Side-chain swaps in a minibinder against a NifU N-terminal domain protein

The target is a NifU N-terminal domain-containing protein from Campylobacterota, associated with the NIF system of iron-sulfur cluster assembly. The site is largely helical, with hydrophobic side chains bordered by charged and polar ones. All structures and binding effects described here come from computation, and none has been measured.

Target sequence: MENTLNQEIIEHLMHPKNYGPLENPTGVGVGHSEESGEFVIFYLSCEAETLNGVGYATNGCHDTVVLGSMFTEMIKGETLSYAAAAAEKLREKVAQGPAKQQACAQMVLTAFEAAQINQRHRHEGSDEELHAIEIDMKCEVEG

Starting binder, 71 residues: KLSAKQWLELADAVVDELIKQGISNPSIIVFIYKEFSKAAKKGADPEVIKEFFSEYLSPETIKKILKKINQ

Backbone model:
Amino acid sequence: MENTLNQEIIEHLMHPKNYGPLENPTGVGVGHSEESGEFVIFYLSCEAETLNGVGYATNGCHDTVVLGSMFTEMIKGETLSYAAAAAEKLREKVAQGPAKQQACAQMVLTAFEAAQINQRHRHEGSDEELHAIEIDMKCEVEG
Amino acid sequence: KLSAKQWLELADAVVDELIKQGISNPSIIVFIYKEFSKAAKKGADPEVIKEFFSEYLSPETIKKILKKINQ
Repeated sequence: MENTLNQEIIEHLMHPKNYGPLENPTGVGVGHSEESGEFVIFYLSCEAETLNGVGYATNGCHDTVVLGSMFTEMIKGETLSYAAAAAEKLREKVAQGPAKQQACAQMVLTAFEAAQINQRHRHEGSDEELHAIEIDMKCEVEG
Repeated sequence: KLSAKQWLELADAVVDELIKQGISNPSIIVFIYKEFSKAAKKGADPEVIKEFFSEYLSPETIKKILKKINQ
């Protein structure tokens, strides 16, 4: 660790890892909010249980870009079960904080969940090209 | 020198302390778990987290966390 935490956040914002589609994904998922118009697309490429490739794209805020970069970097090359456990740990910790800070986790992790669903559907014989999940983001009208 | 399990406990403690201070940005949380996992694999000195978190956590707070983990 040669950098501070803030320097690493800036690096992931300016040079996001794994940003963009995969050429031959085994699963594609979308998490989206009709209220905000924001979305995350998550691309998986699995061979057996291993995530050989990951990709994501978003029209969301800087926090969503950074989270996608860091999450995909953490899970790429790992097992799908490791990635699912990491996702659950993140949900658990974020839920202990303010609801306002939960939105980008909901976006990224829901897209990841949707990609897993699409992968399972494809394995079961579906010609589904992607799975989309609408995010029920709790918003308080702030005026 | 900490085991992989102790590095995970350290990550949990740092994340919990940040949340207690109102910092629950998901990117920060993921980054901590990712980097502490890498540090465990490299056998890094846990003292490096003092500088890394210097903009968020006081040296006294980090010292207390490290003391608890090393019990």

In the starting model, the binder's first helix lies against target K89, K93 and Q96. Its second helix meets target L5, I9, L67, M70, M74, L90 and V94, while its third helix and the following loop reach the target's N-terminus. Every swap is made in the binder, and each mutant is compared with the parent sequence, meaning the best design up to that point.

I19L alters a first-helix residue that rests on target K93 and Q96. No change in binding is predicted, and the starting design remains the parent. Leucine touches the same residues, which suggests that either isomer can cover the aliphatic parts of these long polar side chains.

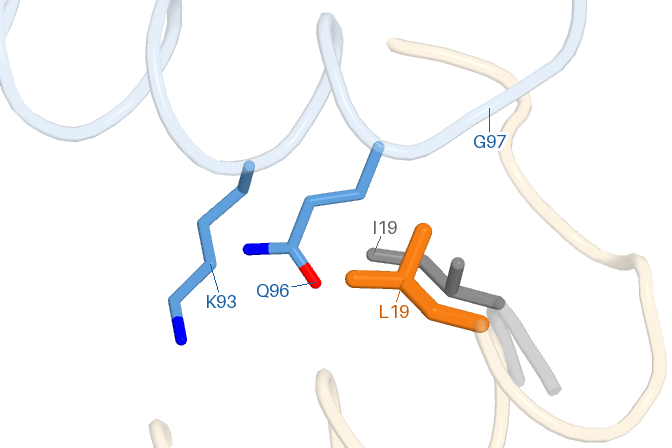
I19L beside target K93, Q96 and G97, with the old side chain in gray, the new one in orange and target residues in blue. In every panel, a dashed line is a polar contact in that particular model; the discussion ignores those that don't recur across predictions.

Y33H/E35I changes the second helix, where Y33 lies against target K89 and K93 and E35 touches target M1. The result is a predicted loss, and the pair is dropped. The mutant cannot be placed on the target with confidence. A smaller, more polar histidine may cover the lysine chains less well than tyrosine, but the effects of the two swaps cannot be separated.

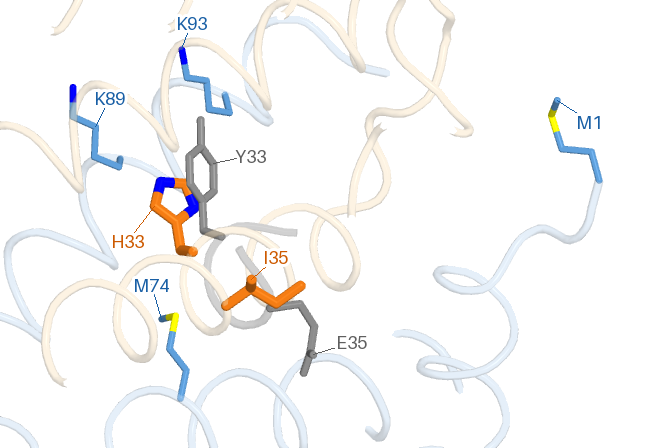
Y33H/E35I with target M1, M74, K89 and K93.

F31M/E35Y replaces a ring that contacts target L5, E8 and M70, together with the glutamate next to target M1. Predicted binding stays level, so the parent is kept. M31 reaches the same partners as phenylalanine, whereas Y35 finds no lasting contact. Binder Y56 gains a hydrogen bond to target N3, and some packing on target M1, L5 and V94 disappears elsewhere. An aromatic ring appears unnecessary at position 31.

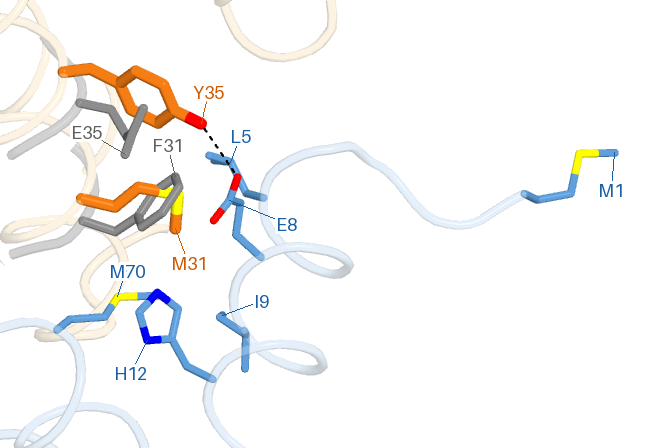
F31M/E35Y near target M1, L5, E8 and M70.

In D12I/I28A, the first-helix aspartate being replaced forms a salt bridge with target K89, and the second-helix isoleucine sits on target L5 and I9. A large predicted loss follows, and the mutant is discarded. No reliable binding arrangement emerges. Removing a charge pair and trimming a hydrophobic contact could each be costly, and this mutant alone does not distinguish them.

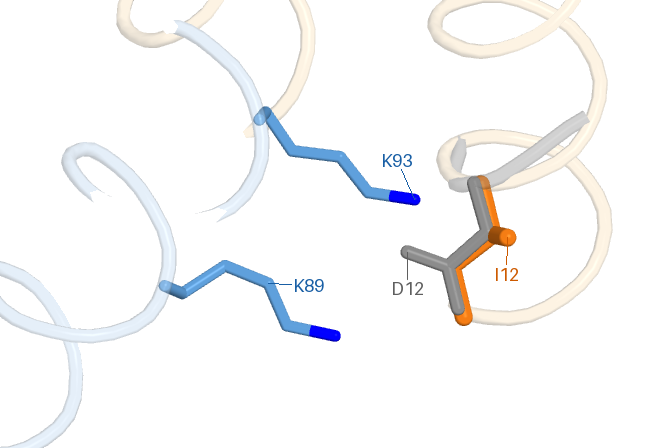
D12I laid onto the earlier design's pose, with target K89 and K93.

K34R acts on a second-helix lysine that lies across target E73 and M74 and pairs with the charge of E73. It gives a predicted loss and is not retained. Arginine preserves those contacts and adds a salt bridge to target E8, while binder I29 comes away from target V94. The contacts do not clearly explain the loss, but an extra salt bridge is evidently no guarantee of improvement.

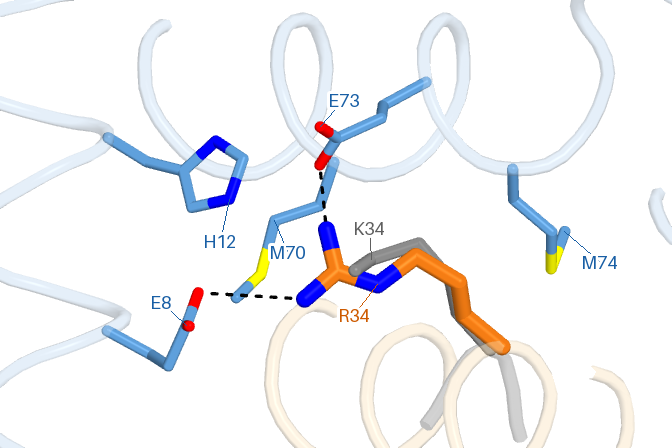
K34R among target E8, H12, M70, E73 and M74.

F52N substitutes a third-helix residue that contacts target M1, N3, T4, L5 and E8 and makes a backbone hydrogen bond with L5. The prediction is essentially unchanged, as is the parent. Asparagine only grazes target M1 and E2, and some packing on target M1, L67 and K93 is lost elsewhere. The ring's extensive contact with the N-terminus may therefore contribute little, perhaps because that end of the chain is mobile.

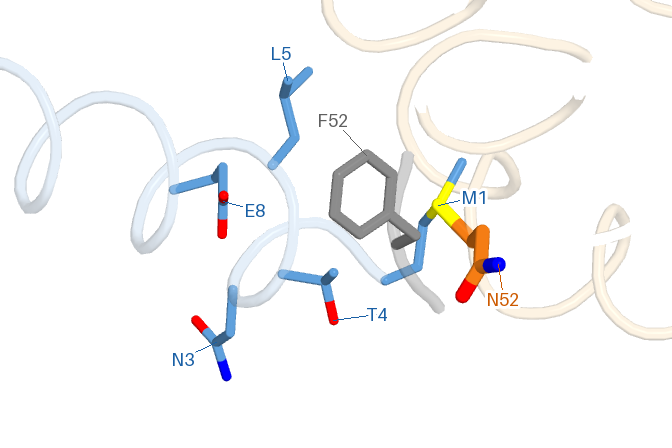
F52N beside target M1, N3, T4, L5 and E8.

P26Y falls at the start of the second helix, where proline nestles against target L67, V94 and A105. This mutant shows a predicted loss and is set aside. Tyrosine contacts target V94 and Q101, with a backbone hydrogen bond to Q101, but misses L67 and A105. The binder shifts, bringing its A4 and L8 onto target Y82, A85 and A86 and drawing its I29 off target L90 and V94. The long, rigid ring probably fits poorly into the space that proline occupied.

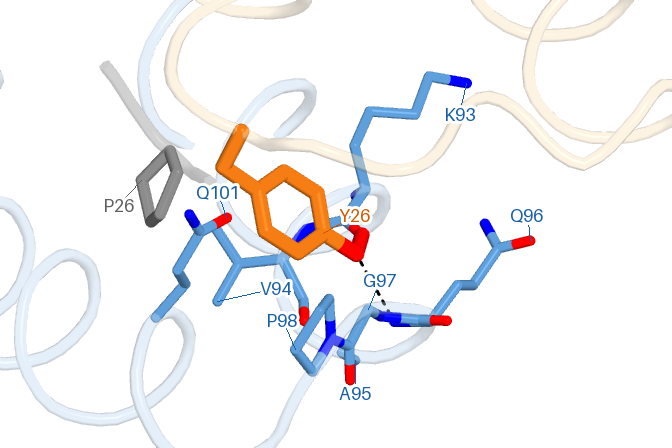
P26Y near target K93, V94, G97 and Q101.

D12Q puts a neutral amide in place of the aspartate paired with target K89. The predicted loss is large, and D12 stays. The mutant has no dependable placement on the target. Since this swap stands alone, it shows that the model depends on D12. Both polar glutamine and, in the earlier pair, nonpolar isoleucine accompany large losses, pointing to a need for negative charge beside the target's lysines.

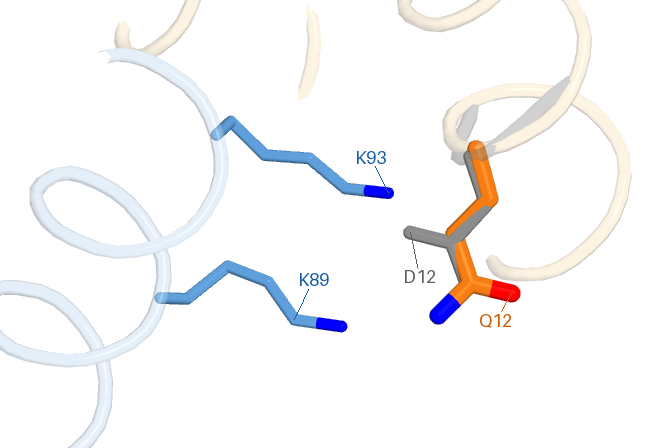
D12Q laid onto the earlier design's pose, with target K89 and K93.

E35I/V48L involves two residues near target M1: E35 rests against it, and V48, in the third helix, just brushes it. A predicted loss rules the pair out. Neither new side chain holds a contact with the target. Binder A4 and L8 gain contacts around target Y82 and K89, while binder I29 leaves target L90 and V94. E35I has now appeared in two losing pairs, which raises suspicion without isolating it.

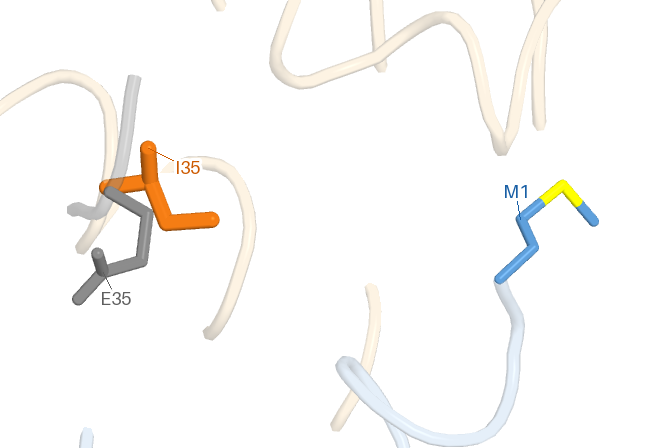
E35I with target M1.

I28A/E51L shortens the side chain on target L5 and I9 and replaces a third-helix glutamate that skims target T4. There is neither a predicted gain nor a loss, and the parent stands. A28 retains only a faint contact with L5, and L51 has no stable partner. The binder shifts so that its S27 meets target I9 and its L8 meets target A86 and K89, possibly compensating. Tolerance of I28A here fits the view that D12I caused the earlier large loss.

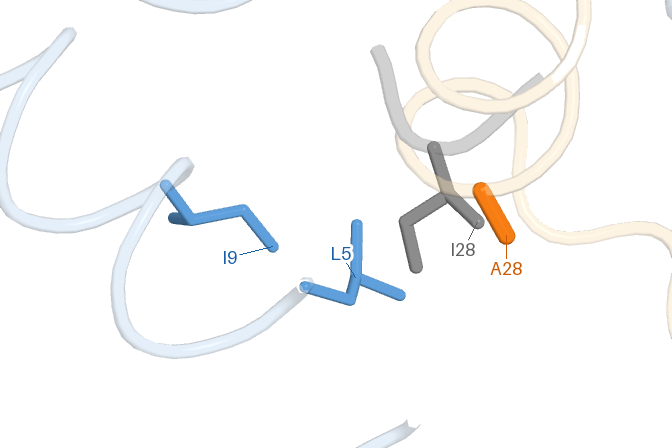
I28A beside target L5 and I9.

E35D shortens the acidic side chain that touches target M1. Predicted binding is about the same, and the swap is not adopted. Aspartate keeps the charge but scarcely reaches M1, again suggesting that contact with the target's first residue matters little.

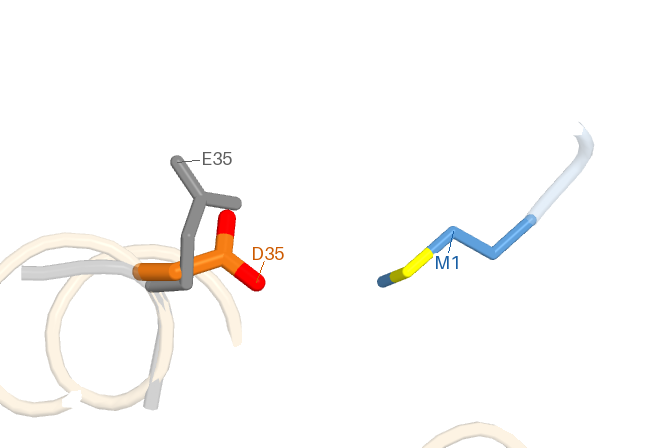
E35D with target M1.

D16Q/Y56L alters a first-helix aspartate that forms a salt bridge with target K93, and a loop tyrosine that lies on target L5 and N6 and hydrogen bonds to N6. The pair brings a large predicted loss and is rejected. The model of the complex becomes uncertain. The resemblance to D12Q makes the missing charge a plausible cause, although the loss of the tyrosine could also be responsible.

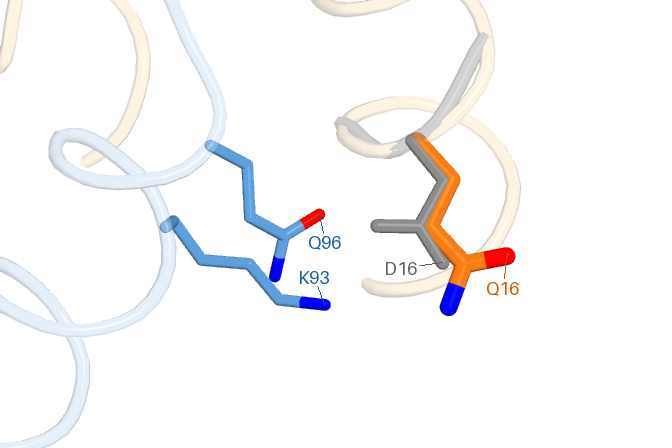
D16Q laid onto the earlier design's pose, with target K93 and Q96.

I28L moves the branch point of the side chain facing target L5 and I9. It makes no appreciable predicted difference, leaving the parent in place. Leucine holds L5 but not I9, and binder Y33 loses its contact with target K93. Together with the alanine result, this suggests that position 28 does not require an exact fit.

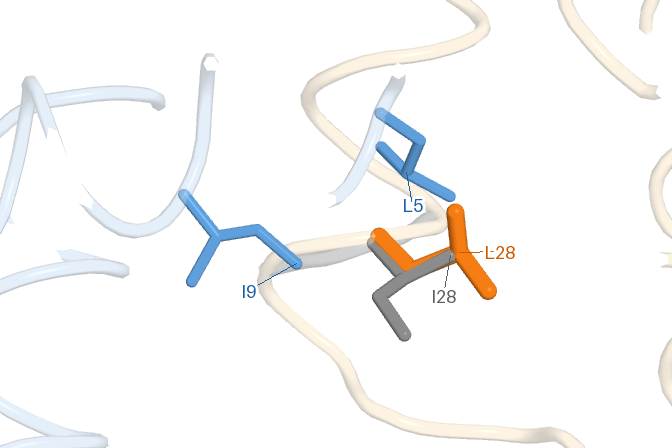
I28L beside target L5 and I9.

K34I replaces the lysine that rests on target E73 and M74 and forms a salt bridge with E73. The mutant is predicted to bind much like the parent and is not carried forward. Isoleucine settles on target M70 and M74, and binder K38 takes over the pairing with E73, while contacts with target K93 and V94 are lost elsewhere. Position 34 can apparently do without a charge, since it has methionines to lie against and a nearby lysine to cover the glutamate.

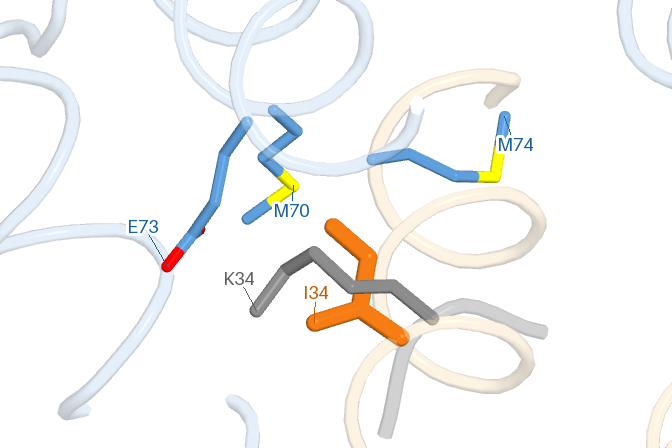
K34I with target M70, E73 and M74.

I29W enlarges a second-helix residue that contacts target L90, K93 and V94. Predicted binding holds steady, and I29 is kept. Tryptophan touches K93 and V94 but not L90. The binder moves, placing its L8 on target Y82, A85 and A86 and separating its P26 from target V94. The bulk seems to be accommodated by trading some contacts for others.

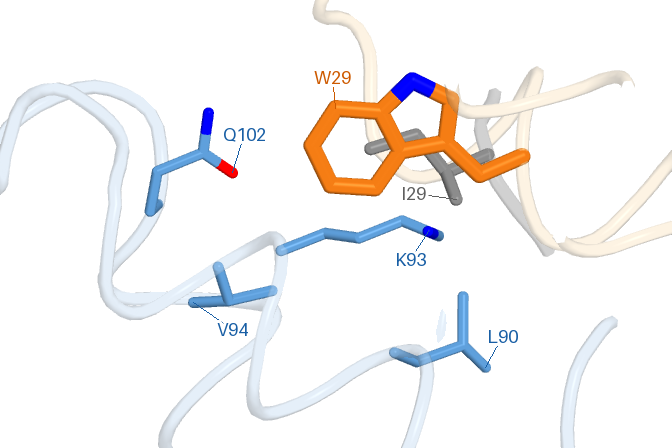
I29W among target L90, K93, V94 and Q102.

P26I/K34L changes both the proline on target L67, V94 and A105 and the lysine on target E73 and M74. A large predicted gain makes this mutant the parent sequence. I26 keeps L67 and V94, extends to target G97, Q101 and Q102, and forms a backbone hydrogen bond with Q101. L34 lies on target M70, E73 and M74. The binder also shifts, with its A4 meeting target Y82 and its K5 hydrogen bonding to target S81, while its I29 leaves target L90 and V94 and its Y33 leaves target K89.

Unlike tyrosine, isoleucine at 26 reaches Q101 without giving up L67, and leucine at 34 suits the nonpolar methionines. Either or both could account for the gain, since neither swap is tested alone.

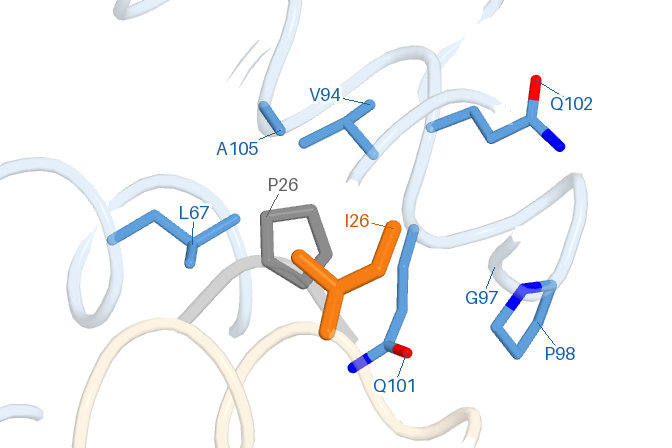
P26I among target L67, V94, G97, Q101 and Q102.

E9I replaces a first-helix glutamate that, in the new parent, forms a salt bridge with target K89. The outcome is a predicted gain, and the swap joins the parent sequence. I9 of the binder makes no persistent contact with the target, but binder Y33 returns to K89 as binder L8 leaves it. The benefit may be indirect, with the lysine freed to lie against the tyrosine. In contrast to D12, this acidic partner of K89 is dispensable.

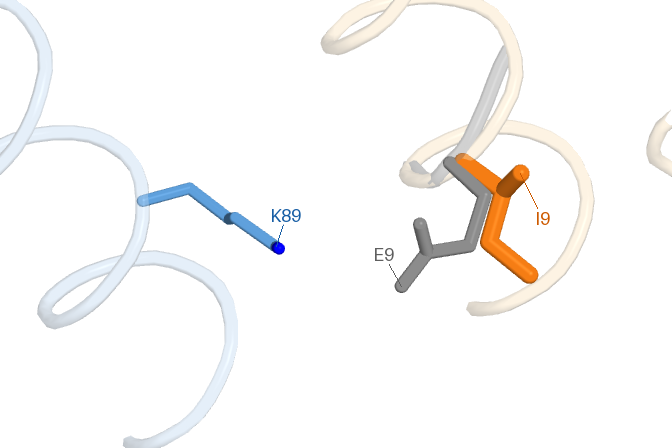
E9I with target K89.

F31A removes the ring that sits against target L5, E8 and M70. It yields a predicted gain and is carried forward. Alanine contacts target L5 and I9, while binder I32 reaches target L5 and binder L34 reaches target H12. Binder V30 loses target L90, binder K38 loses its salt bridge with target E73, and binder E35 comes near the like-charged target E8. A small side chain probably lets the second helix settle closer, outweighing those costs. Methionine, neutral in an earlier pair, would have freed much less room.

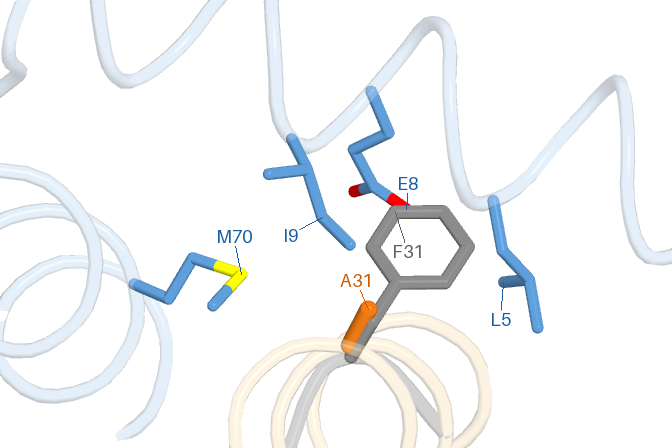
F31A with target L5, E8, I9 and M70.

I19L/S37I changes the isoleucine on target K93 and a second-helix serine that touches target M74 and hydrogen bonds to its backbone. With a large predicted loss, the mutant is not kept. L19 contacts target K93 and Q96. I37 still touches M74 but cannot make the hydrogen bond, and binder K5 loses its hold on target S81 and Y82. I19L was neutral in the starting design, so S37I is the likelier cause, though it is not isolated. A branched side chain may crowd a spot suited to a small hydroxyl.

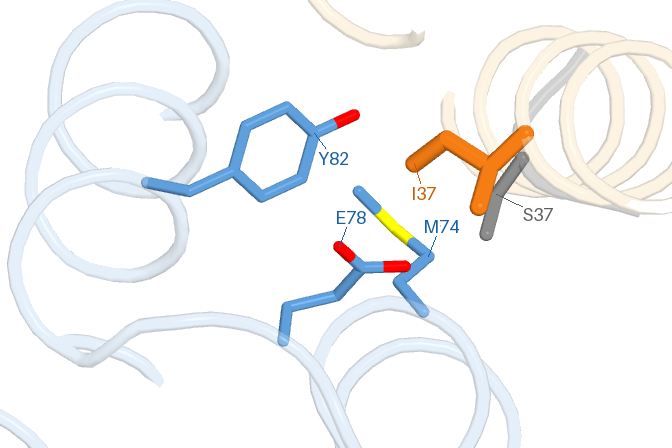
S37I near target M74, E78 and Y82.

The best design overall carries E9I/P26I/F31A/K34L. It shows a large predicted gain over the start, and its interface is modelled with confidence.

Final sequence: KLSAKQWLILADAVVDELIKQGISNISIIVAIYLEFSKAAKKGADPEVIKEFFSEYLSPETIKKILKKINQ

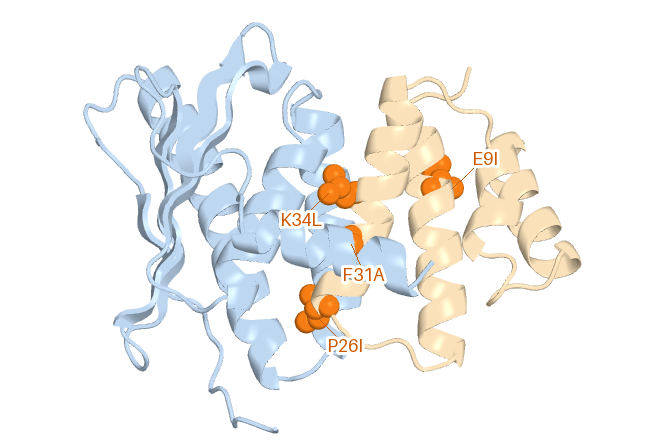
The whole final complex, with the target in pale blue, the binder in pale orange and side chains that differ from the start as orange spheres.

The predictions favor a binder with acidic first-helix residues facing target K89 and K93. The evidence is direct for D12 and rests on paired swaps for D16 and the neighboring second-helix ring of Y33. Along the second helix, they favor isoleucine at 26 against target L67, V94 and Q101, combined with leucine at 34 against target M70 and M74. They also favor alanine at 31 beside target L5 and I9 and, less certainly, a small hydrogen-bonding serine at 37 beside the backbone of target M74. Position 9 fares better with isoleucine than glutamate, while positions 19, 28, 29 and 52 tolerate the alternatives tried in the starting design.

The predictions argue against neutralizing D12 and against tyrosine at 26 or arginine at 34, with weaker warnings about isoleucine at 35 or 37. Close fit of the second helix and retention of D12 appear to matter more than extra salt bridges or contact with target M1.